Mutating a minibinder against a Kitasatospora helix-turn-helix regulator

The starting design was a helical minibinder of 93 residues, modelled with its third and fourth helices lying against the target, a helix-turn-helix transcriptional regulator from Kitasatospora. Every structure and outcome described here was computed, and none was measured.

Target sequence: MNEMTARVRAKRFSREALAQLPPALLVADANRLLDLTRTTGYRMIHEGTYPCAVLKVGDQHRVVTADLLRVLDLPDLAIRQRIASLPPAIRLPDANELLSLSRTTGYKLARAGQYPCSVLRVGSEYRVRKHELQRLLQVRDLPAEVAA

Starting binder sequence: MTPVEKFKSLISDKSLDELIEIAKKAEKEGIEFPEDAVEIFEAMKEGLSEVKKESPENQEKGYEILYFMPKDEFGSQGMSDEEFEKLLEKVNQ

Co-folded model of the target and the binder:
């Protein structure tokens, strides 16, 4: 194992790096955190044997970070706090960011009725209910005084 | 023809070698191209080699797995399915 590979693995498990993980991971990133090859990771997704929950988002996949952290016996407090700080009706760009979707992809999915959860129309804009995203991302509520 | 069947008809060791050469050339010339493309195409070549060792029945599952890989890996970087299909078609001309 070369020096760069060793540094990448060590960095993946630092408390700071783990706190910065998005609530929905790209498959490539989840594979790296689980030390899976690309081929093994995609095979497990196709077979339904991936170690943690996988979301299908359009023709792409996302790995549920909260579930991955639970499998690794690591805390998900940073993700819970991030989502708790959001309003009950989340703007589409913010929801896209939580799901690791570009604005273009998120908008296309919302327009096509293929967004991973229910989408509200408010005038000419889209909104996503926070509790829908929490359910999808397996993130439990915090008490109101803690979320502030 | 389904998109998976079209992908299966176009994907080969030769087409993947040409895609690898395109990715290497883009990196050398500073042309914008998906990150890790060489590594991704090499993983697809390895996967294709394993698929070809399987019975015809099991090969179909292997092609489905190979079909997913670029959708996630390149799609997340902004390359549409249509753009990838055109690239794959180009190297098969």
């Amino acid at each position: 194992m070369n020096e760069m590979t060793a540094r990448v693995r060590a960095k993946r498990f630092s408390r700071e790096a783990l706190a910065q993980l998005p609530p929905a991971l790209l498959v490539a990133d989840a594979n790296r955190l689980l030390d899976l090859t690309r081929t093994t990771g995609y095979r497990m997704i196709h077979e339904g044997t991936y170690p943690c929950a996988v979301l299908k988002v359009g023709d792409q996949h996302r790995v549920v970070t909260a579930d991955l952290l639970r499998v690794l016996d690591l805390p998900d407090l940073a993700i819970r706090q991030r989502i708790a700080s959001l309003p009950p009706a989340i703007r589409l760009p913010d929801a896209n960011e939580l799901l690791s979707l570009s604005r273009t992809t998120g908008y296309k999915l919302a327009r096509a009725g293929q967004y991973p959860c229910s989408v509200l129309r408010v005038g000419s804009e889209y909104r996503v209910r926070k509790h829908e995203l929490q359910r999808l991302l397996q993130v439990r509520d915090l008490p109101a005084e803690v979320a502030a | 023809m389904t998109p998976v069947e079209k992908f299966k008809s176009l994907i080969s060791d030769k087409s993947l070698d040409e895609l690898i050469e395109i990715a290497k050339k883009a990196e050398k010339e500073g042309i914008e191209f998906p990150e890790d493309a060489v590594e991704i195409f090499e993983a697809m070549k390895e996967g294709l080699s394993e698929v070809k060792k399987e019975s015809p029945e099991n090969q179909e599952k292997g092609y489905e797995i190979l079909y997913f890989m670029p959708k996630d890996e390149f799609g997340s970087q902004g390359m549409s399915d249509e753009e990838f299909e055109k690239l794959l078609e180009k190297v098969n001309q």

The binder gathered around R38 and Y42, which sit on a helix of the target. Binder residues E39, I40 and A43, in helix 3, lay against target R38, while M69 and E73, in helix 4, reached both R38 and Y42. On one side, the binder's E64 and I65 met target H46. On the other, its D72 reached target Q60 and H61 in a strand, and its S76 rested on target L26.

Each design was compared with the baseline, the best design up to that point. All mutations were in the binder.

The first design carried D81H, in helix 5, and ranked lower than the baseline. The aspartate had been close to target D59, a pairing of negative charges that would normally be unfavorable. Histidine removed that pairing but found no stable contact of its own. Elsewhere, binder K71 came to lie against target D59, and binder E73 lost its packing with target R38. These shifts do not clearly explain the result, but they show that removing an apparent repulsion need not help.

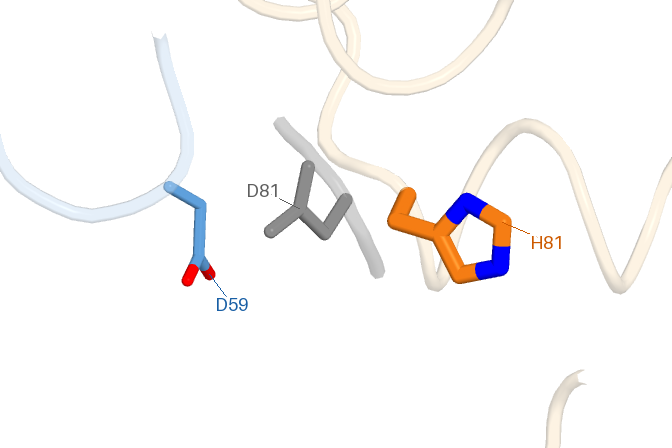
D81H is shown with target D59, with the old side chain in gray, the new one in orange and the target residue in blue. Only one of the repeated predictions is pictured each time, with dashes for its possible hydrogen bonds; only those that persist from model to model count as bonds in the text.

With E64K, in helix 4, predicted binding was reduced. The glutamate had rested against target H46 and formed a hydrogen bond with it, whereas lysine only grazed the ring. Packing between binder E73 and target R38 was lost here too. A carboxylate can accept a hydrogen bond from histidine and a charged lysine cannot, which may be why glutamate suited this spot.

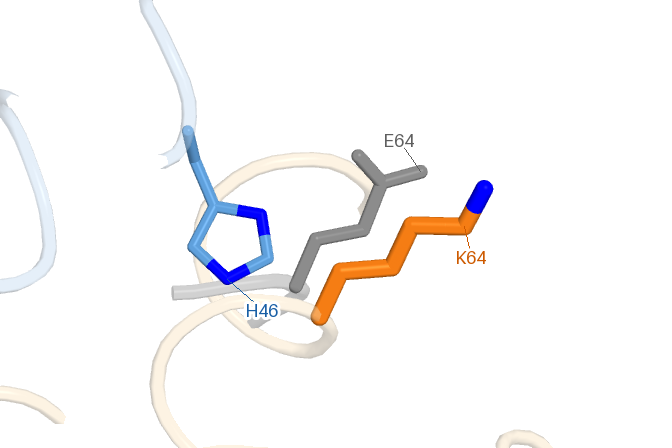
E64K is shown with target H46.

I65A, one residue along, left predicted binding about the same. Isoleucine had spanned target Y42, R43 and H46, and the smaller alanine still touched R43 and H46 but no longer reached Y42. Binder A43 gained a backbone hydrogen bond to target T39, and binder K71 met target D59. Either the bulk of isoleucine was dispensable or these gains made up for it. The baseline kept I65.

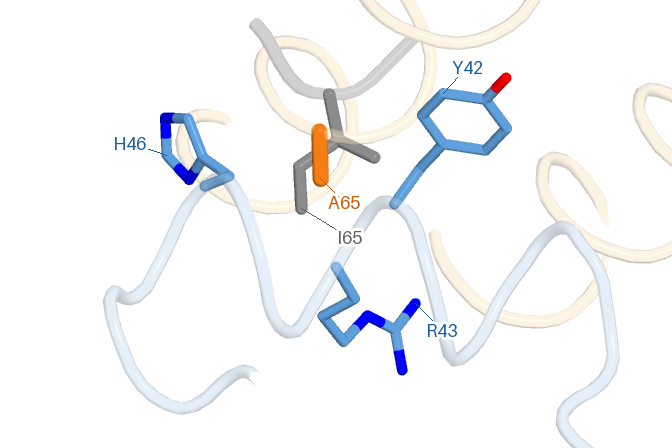
I65A is shown with target Y42, R43 and H46.

A glutamate at the same position, I65E, made the design far less likely to bind, by the model. The binder could no longer be placed reliably on the target, so there were no new contacts to inspect. Isoleucine had been tucked against aromatic rings and an arginine side chain, and a carboxylate there would probably have to shed water at a high cost. The positive charge of target R43 was apparently not enough to compensate.

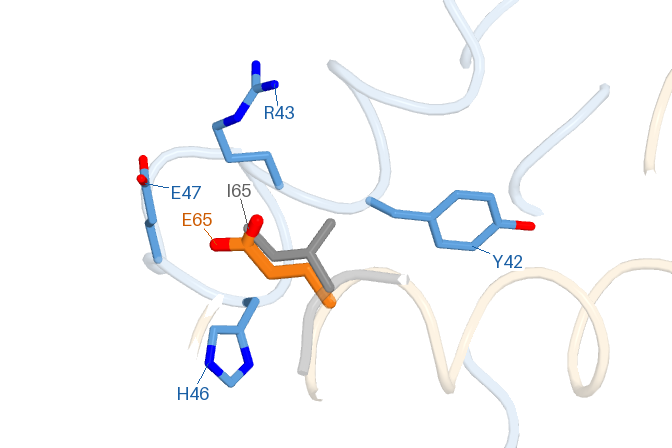
I65E is shown with target Y42, R43, H46 and E47.

The next design carried F68I, also in helix 4, and the modelled interaction got stronger. Phenylalanine had only brushed target H46, but isoleucine settled against both Y42 and H46. Binder K71 also gained contact with target D59, while binder E73 lost its packing with target R38, so that loss alone did not decide a ranking. The shorter, branched side chain probably fitted beside the target's rings more easily than another large ring did. F68I was carried forward in the new baseline.

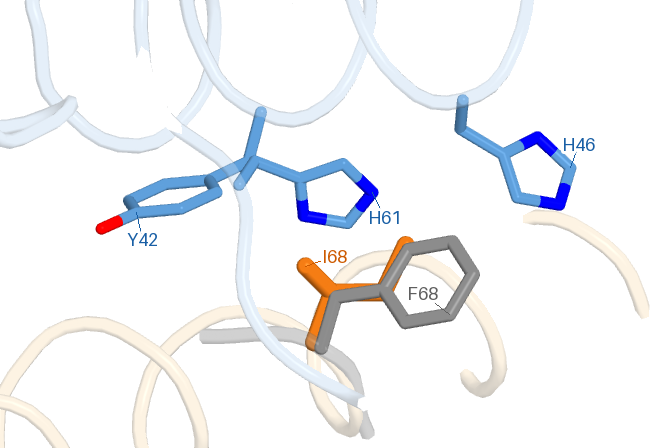
F68I is shown with target Y42, H46 and H61.

The predicted effect of S76T, further along helix 4, was negative. Serine and threonine both lay against L26, in a loop of the target, so the contacts do not account for the difference. Threonine adds a methyl group close to the backbone and is generally less comfortable in a helix, and either feature could have mattered.

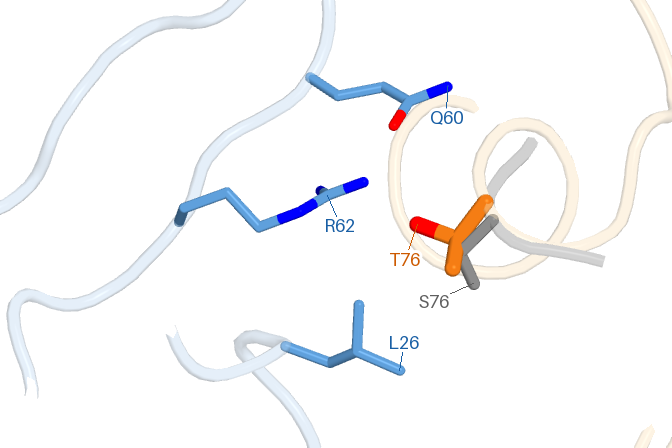
S76T is shown with target L26, Q60 and R62.

E73L, in the same helix, greatly reduced predicted binding. The glutamate had tied together the central target residues, forming a salt bridge with R38 while hydrogen bonding to Y42 and lying against it. With leucine, no dependable bound arrangement emerged. Leucine offers nonpolar surface but neither a charge nor a hydrogen bond acceptor, suggesting that the polar interactions were what this position supplied.

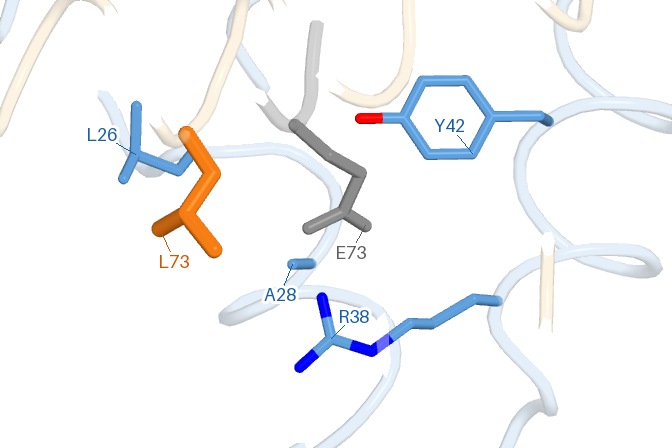
E73L is shown with target L26, A28, R38 and Y42.

The design with I65Q ranked lower than the baseline. Glutamine kept the contact with target H46 but gave up those with Y42 and R43. Nearby, a salt bridge from binder K61 to target E47 disappeared, as did the hydrogen bond from binder E64 to target H46, although binder E73 regained its packing with target R38. Since alanine had been tolerated, the trouble probably lay in bringing a polar group into this patch, even an uncharged one.

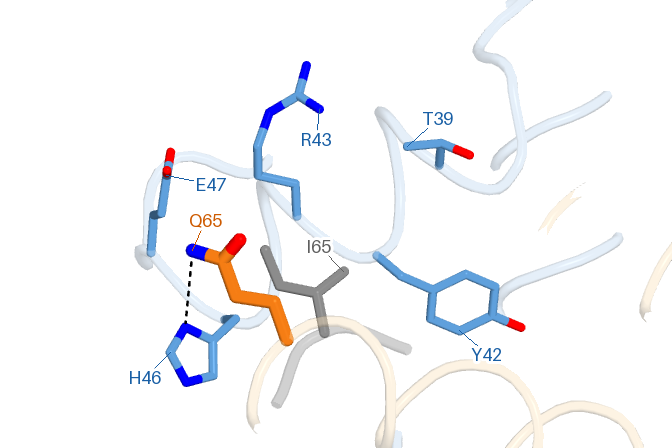
I65Q is shown with target Y42, R43, H46 and E47.

When I68Y was introduced, the modelled interaction got much weaker. Tyrosine lay against target H61 and left the contacts that isoleucine had made with Y42 and H46. The salt bridge between binder K61 and target E47 was also lost. Both phenylalanine and tyrosine had now fared worse than isoleucine, which suggests that an aromatic ring was the wrong shape for this space.

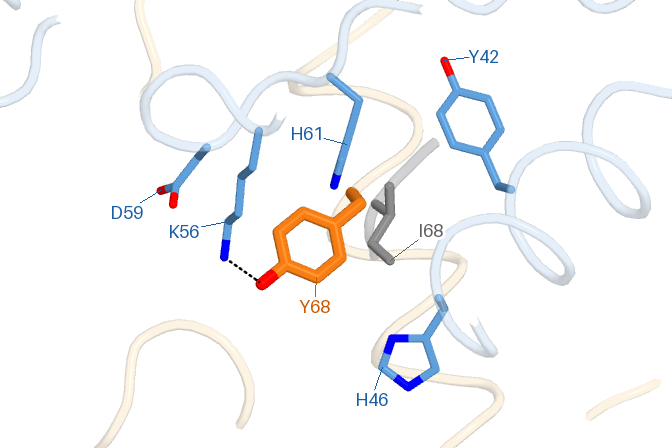
I68Y is shown with target Y42, H46 and H61.

I65D had a strongly negative predicted effect. Aspartate touched target H46 and even formed a hydrogen bond with it, but lost Y42 and R43 and put a negative charge near target E47. The salt bridges from binder D36 to target R32 and from binder K61 to target E47 went too, along with the hydrogen bond from binder E64 to target H46. Both acids had done far worse than isoleucine here, consistent with a cost for polarity and a further cost for negative charge.

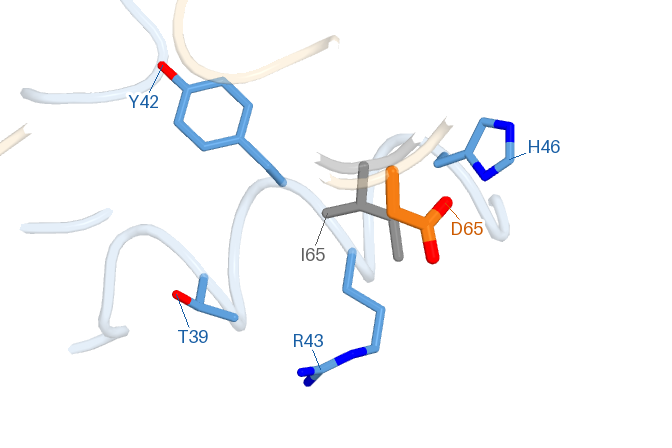
I65D is shown with target T39, Y42, R43 and H46.

E73D shortened the side chain by one carbon while keeping its charge, and the design ranked far lower. Aspartate still made the salt bridge to target R38, and still touched and hydrogen bonded to target Y42. The visible loss was elsewhere, as binder M69 no longer lay against target R38. That seems little for so large a drop. Perhaps the shorter side chain could reach its partners only by pulling the surrounding interface out of its best fit.

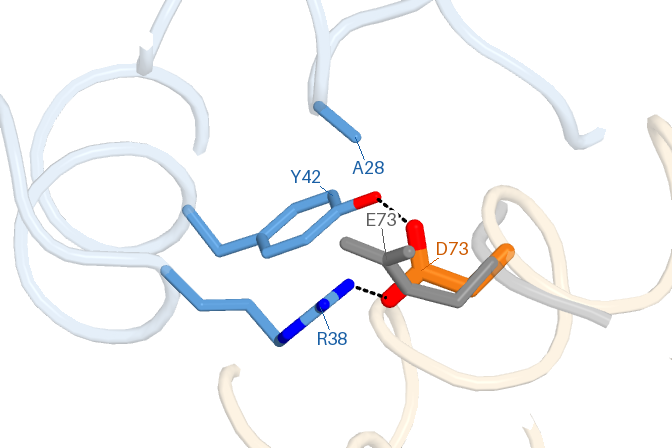
E73D is shown with target A28, R38 and Y42.

With D72L, in helix 4, the design was much less likely to bind, by the model. Aspartate had nestled among target Y42, Q60 and H61, hydrogen bonding to both the backbone and the side chain of H61. The leucine version had no trustworthy placement on the target. An exposed backbone group on a strand needs a polar partner, and leucine would probably have covered it without providing one.

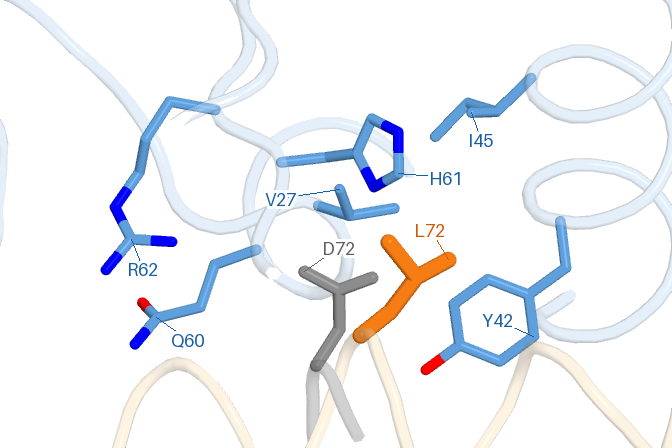
D72L is shown with target Y42, Q60 and H61.

P70R, also in helix 4, improved predicted binding. Neither proline nor arginine made a lasting contact with the target, and the only change at the interface was that binder E64 stopped packing against target H46, so the contacts do not explain the gain. Proline lacks the backbone NH used in helical hydrogen bonds, and replacing it may have steadied the helix that carries I68, D72 and E73. The added positive charge could also have contributed. P70R joined F68I in the baseline.

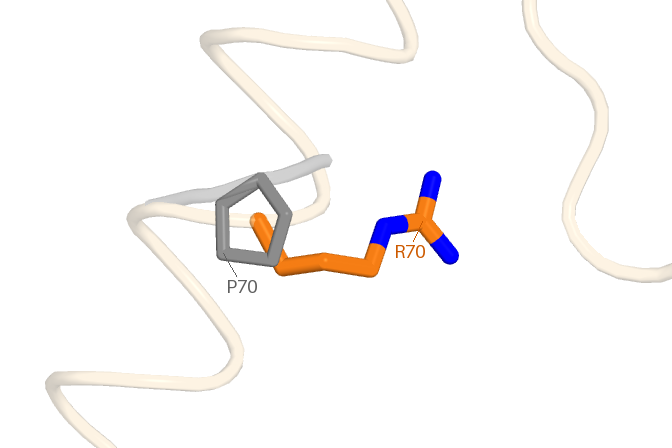
P70R is shown with no target residue near enough to be drawn.

T2S, in a loop at the binder's N terminus, left predicted binding essentially unchanged. Neither side chain engaged the target in any stable way, and removing a methyl group away from the interface would be expected to matter little. The baseline kept T2.

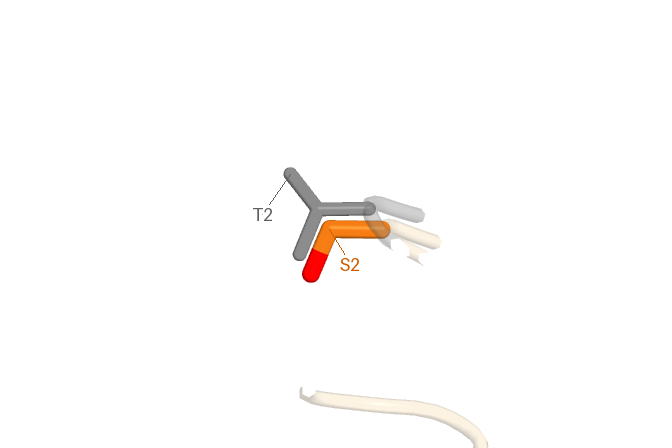
T2S is shown with no target residue near enough to be drawn.

The modelled interaction got weaker with S76F. Phenylalanine rested on target L26 just as serine had, and binder E73 regained its packing with target R38, but binder G75 lost a backbone hydrogen bond to target Q60. The ring may have pushed this part of the helix away from the target's strand. Together with S76T, the result suggests that extra bulk was unwelcome here, even beside a leucine.

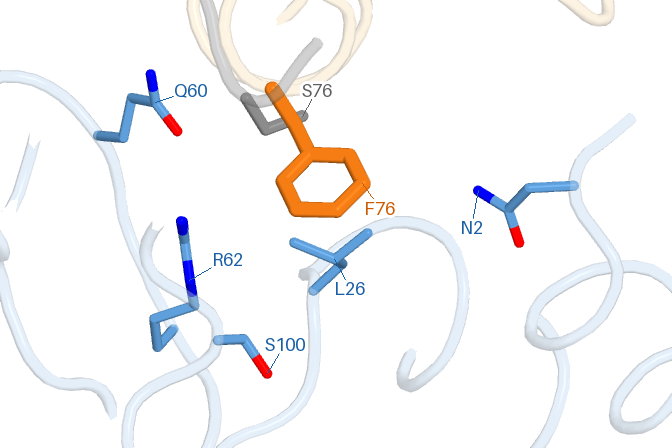
S76F is shown with target L26, Q60 and R62.

D72L was then made on the baseline containing R70, and the design ranked far lower. As before, replacing the aspartate that hydrogen bonded to target H61 left the binder without a reliable position. Whatever P70R had contributed, it did not make up for the loss of this side chain.

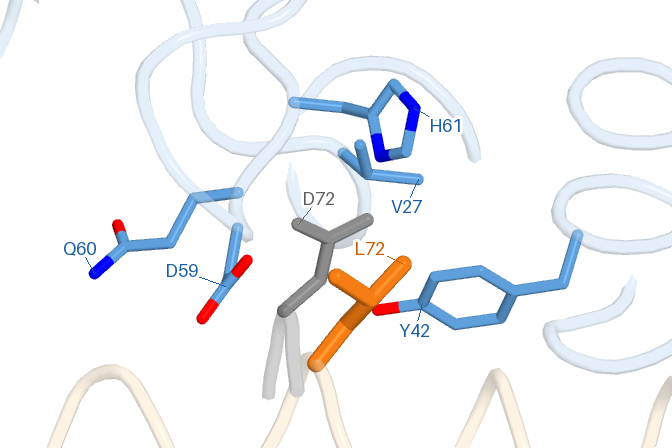
D72L is shown with target V27, Y42, D59, Q60 and H61.

On that same baseline, the predicted effect of E73L was strongly negative. This time there were contacts to inspect, and leucine only skimmed target A28 and Y42, without glutamate's salt bridge to R38 or hydrogen bond to Y42. Binder D72 picked up a hydrogen bond to target Y42, but binder D36 lost its salt bridge to target R32 and binder I40 came away from target R38. Glutamate therefore seems to have helped hold the neighboring interface in place as well.

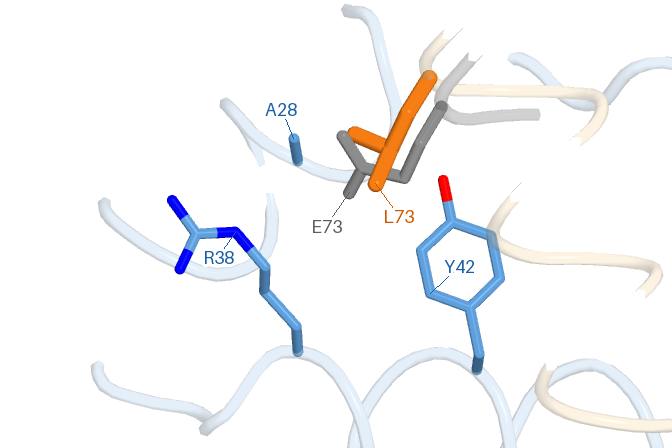
E73L is shown with target A28, R38 and Y42.

The best design overall combined F68I and P70R. It ranked far higher than the starting design, and its interface was predicted with confidence.

Final binder sequence: MTPVEKFKSLISDKSLDELIEIAKKAEKEGIEFPEDAVEIFEAMKEGLSEVKKESPENQEKGYEILYIMRKDEFGSQGMSDEEFEKLLEKVNQ

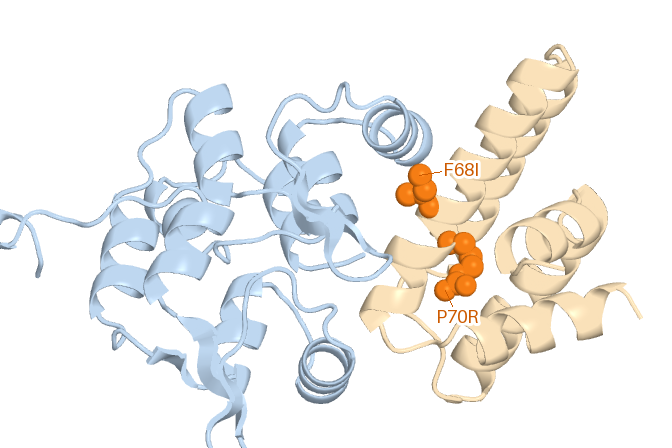
The whole final complex is shown with the target in pale blue, the binder in pale orange and the side chains changed by F68I and P70R as orange spheres.

For this target, the predictions favor a binder helix that combines compact nonpolar side chains with precisely placed acids. The acids are binder D72, which hydrogen bonds to target H61, and binder E73, which links target R38 and Y42. Leucine at either position sharply reduced predicted binding, as did the shorter aspartate at 73. The nonpolar side chains cover the target's Y42 and H46, with isoleucine preferred to an aromatic ring at binder position 68, and isoleucine or alanine preferred to a polar residue, above all an acidic one, at 65.

Around that core, the predictions favor keeping binder E64 beside target H46, a small serine at binder position 76 beside target L26, and aspartate over histidine at binder position 81. They also favor arginine over proline at binder position 70, although it has no stable contact with the target. Binder D36, E39, I40, A43 and M69 surround target R38 in the final model, but they were never mutated, so their individual contributions remain untested.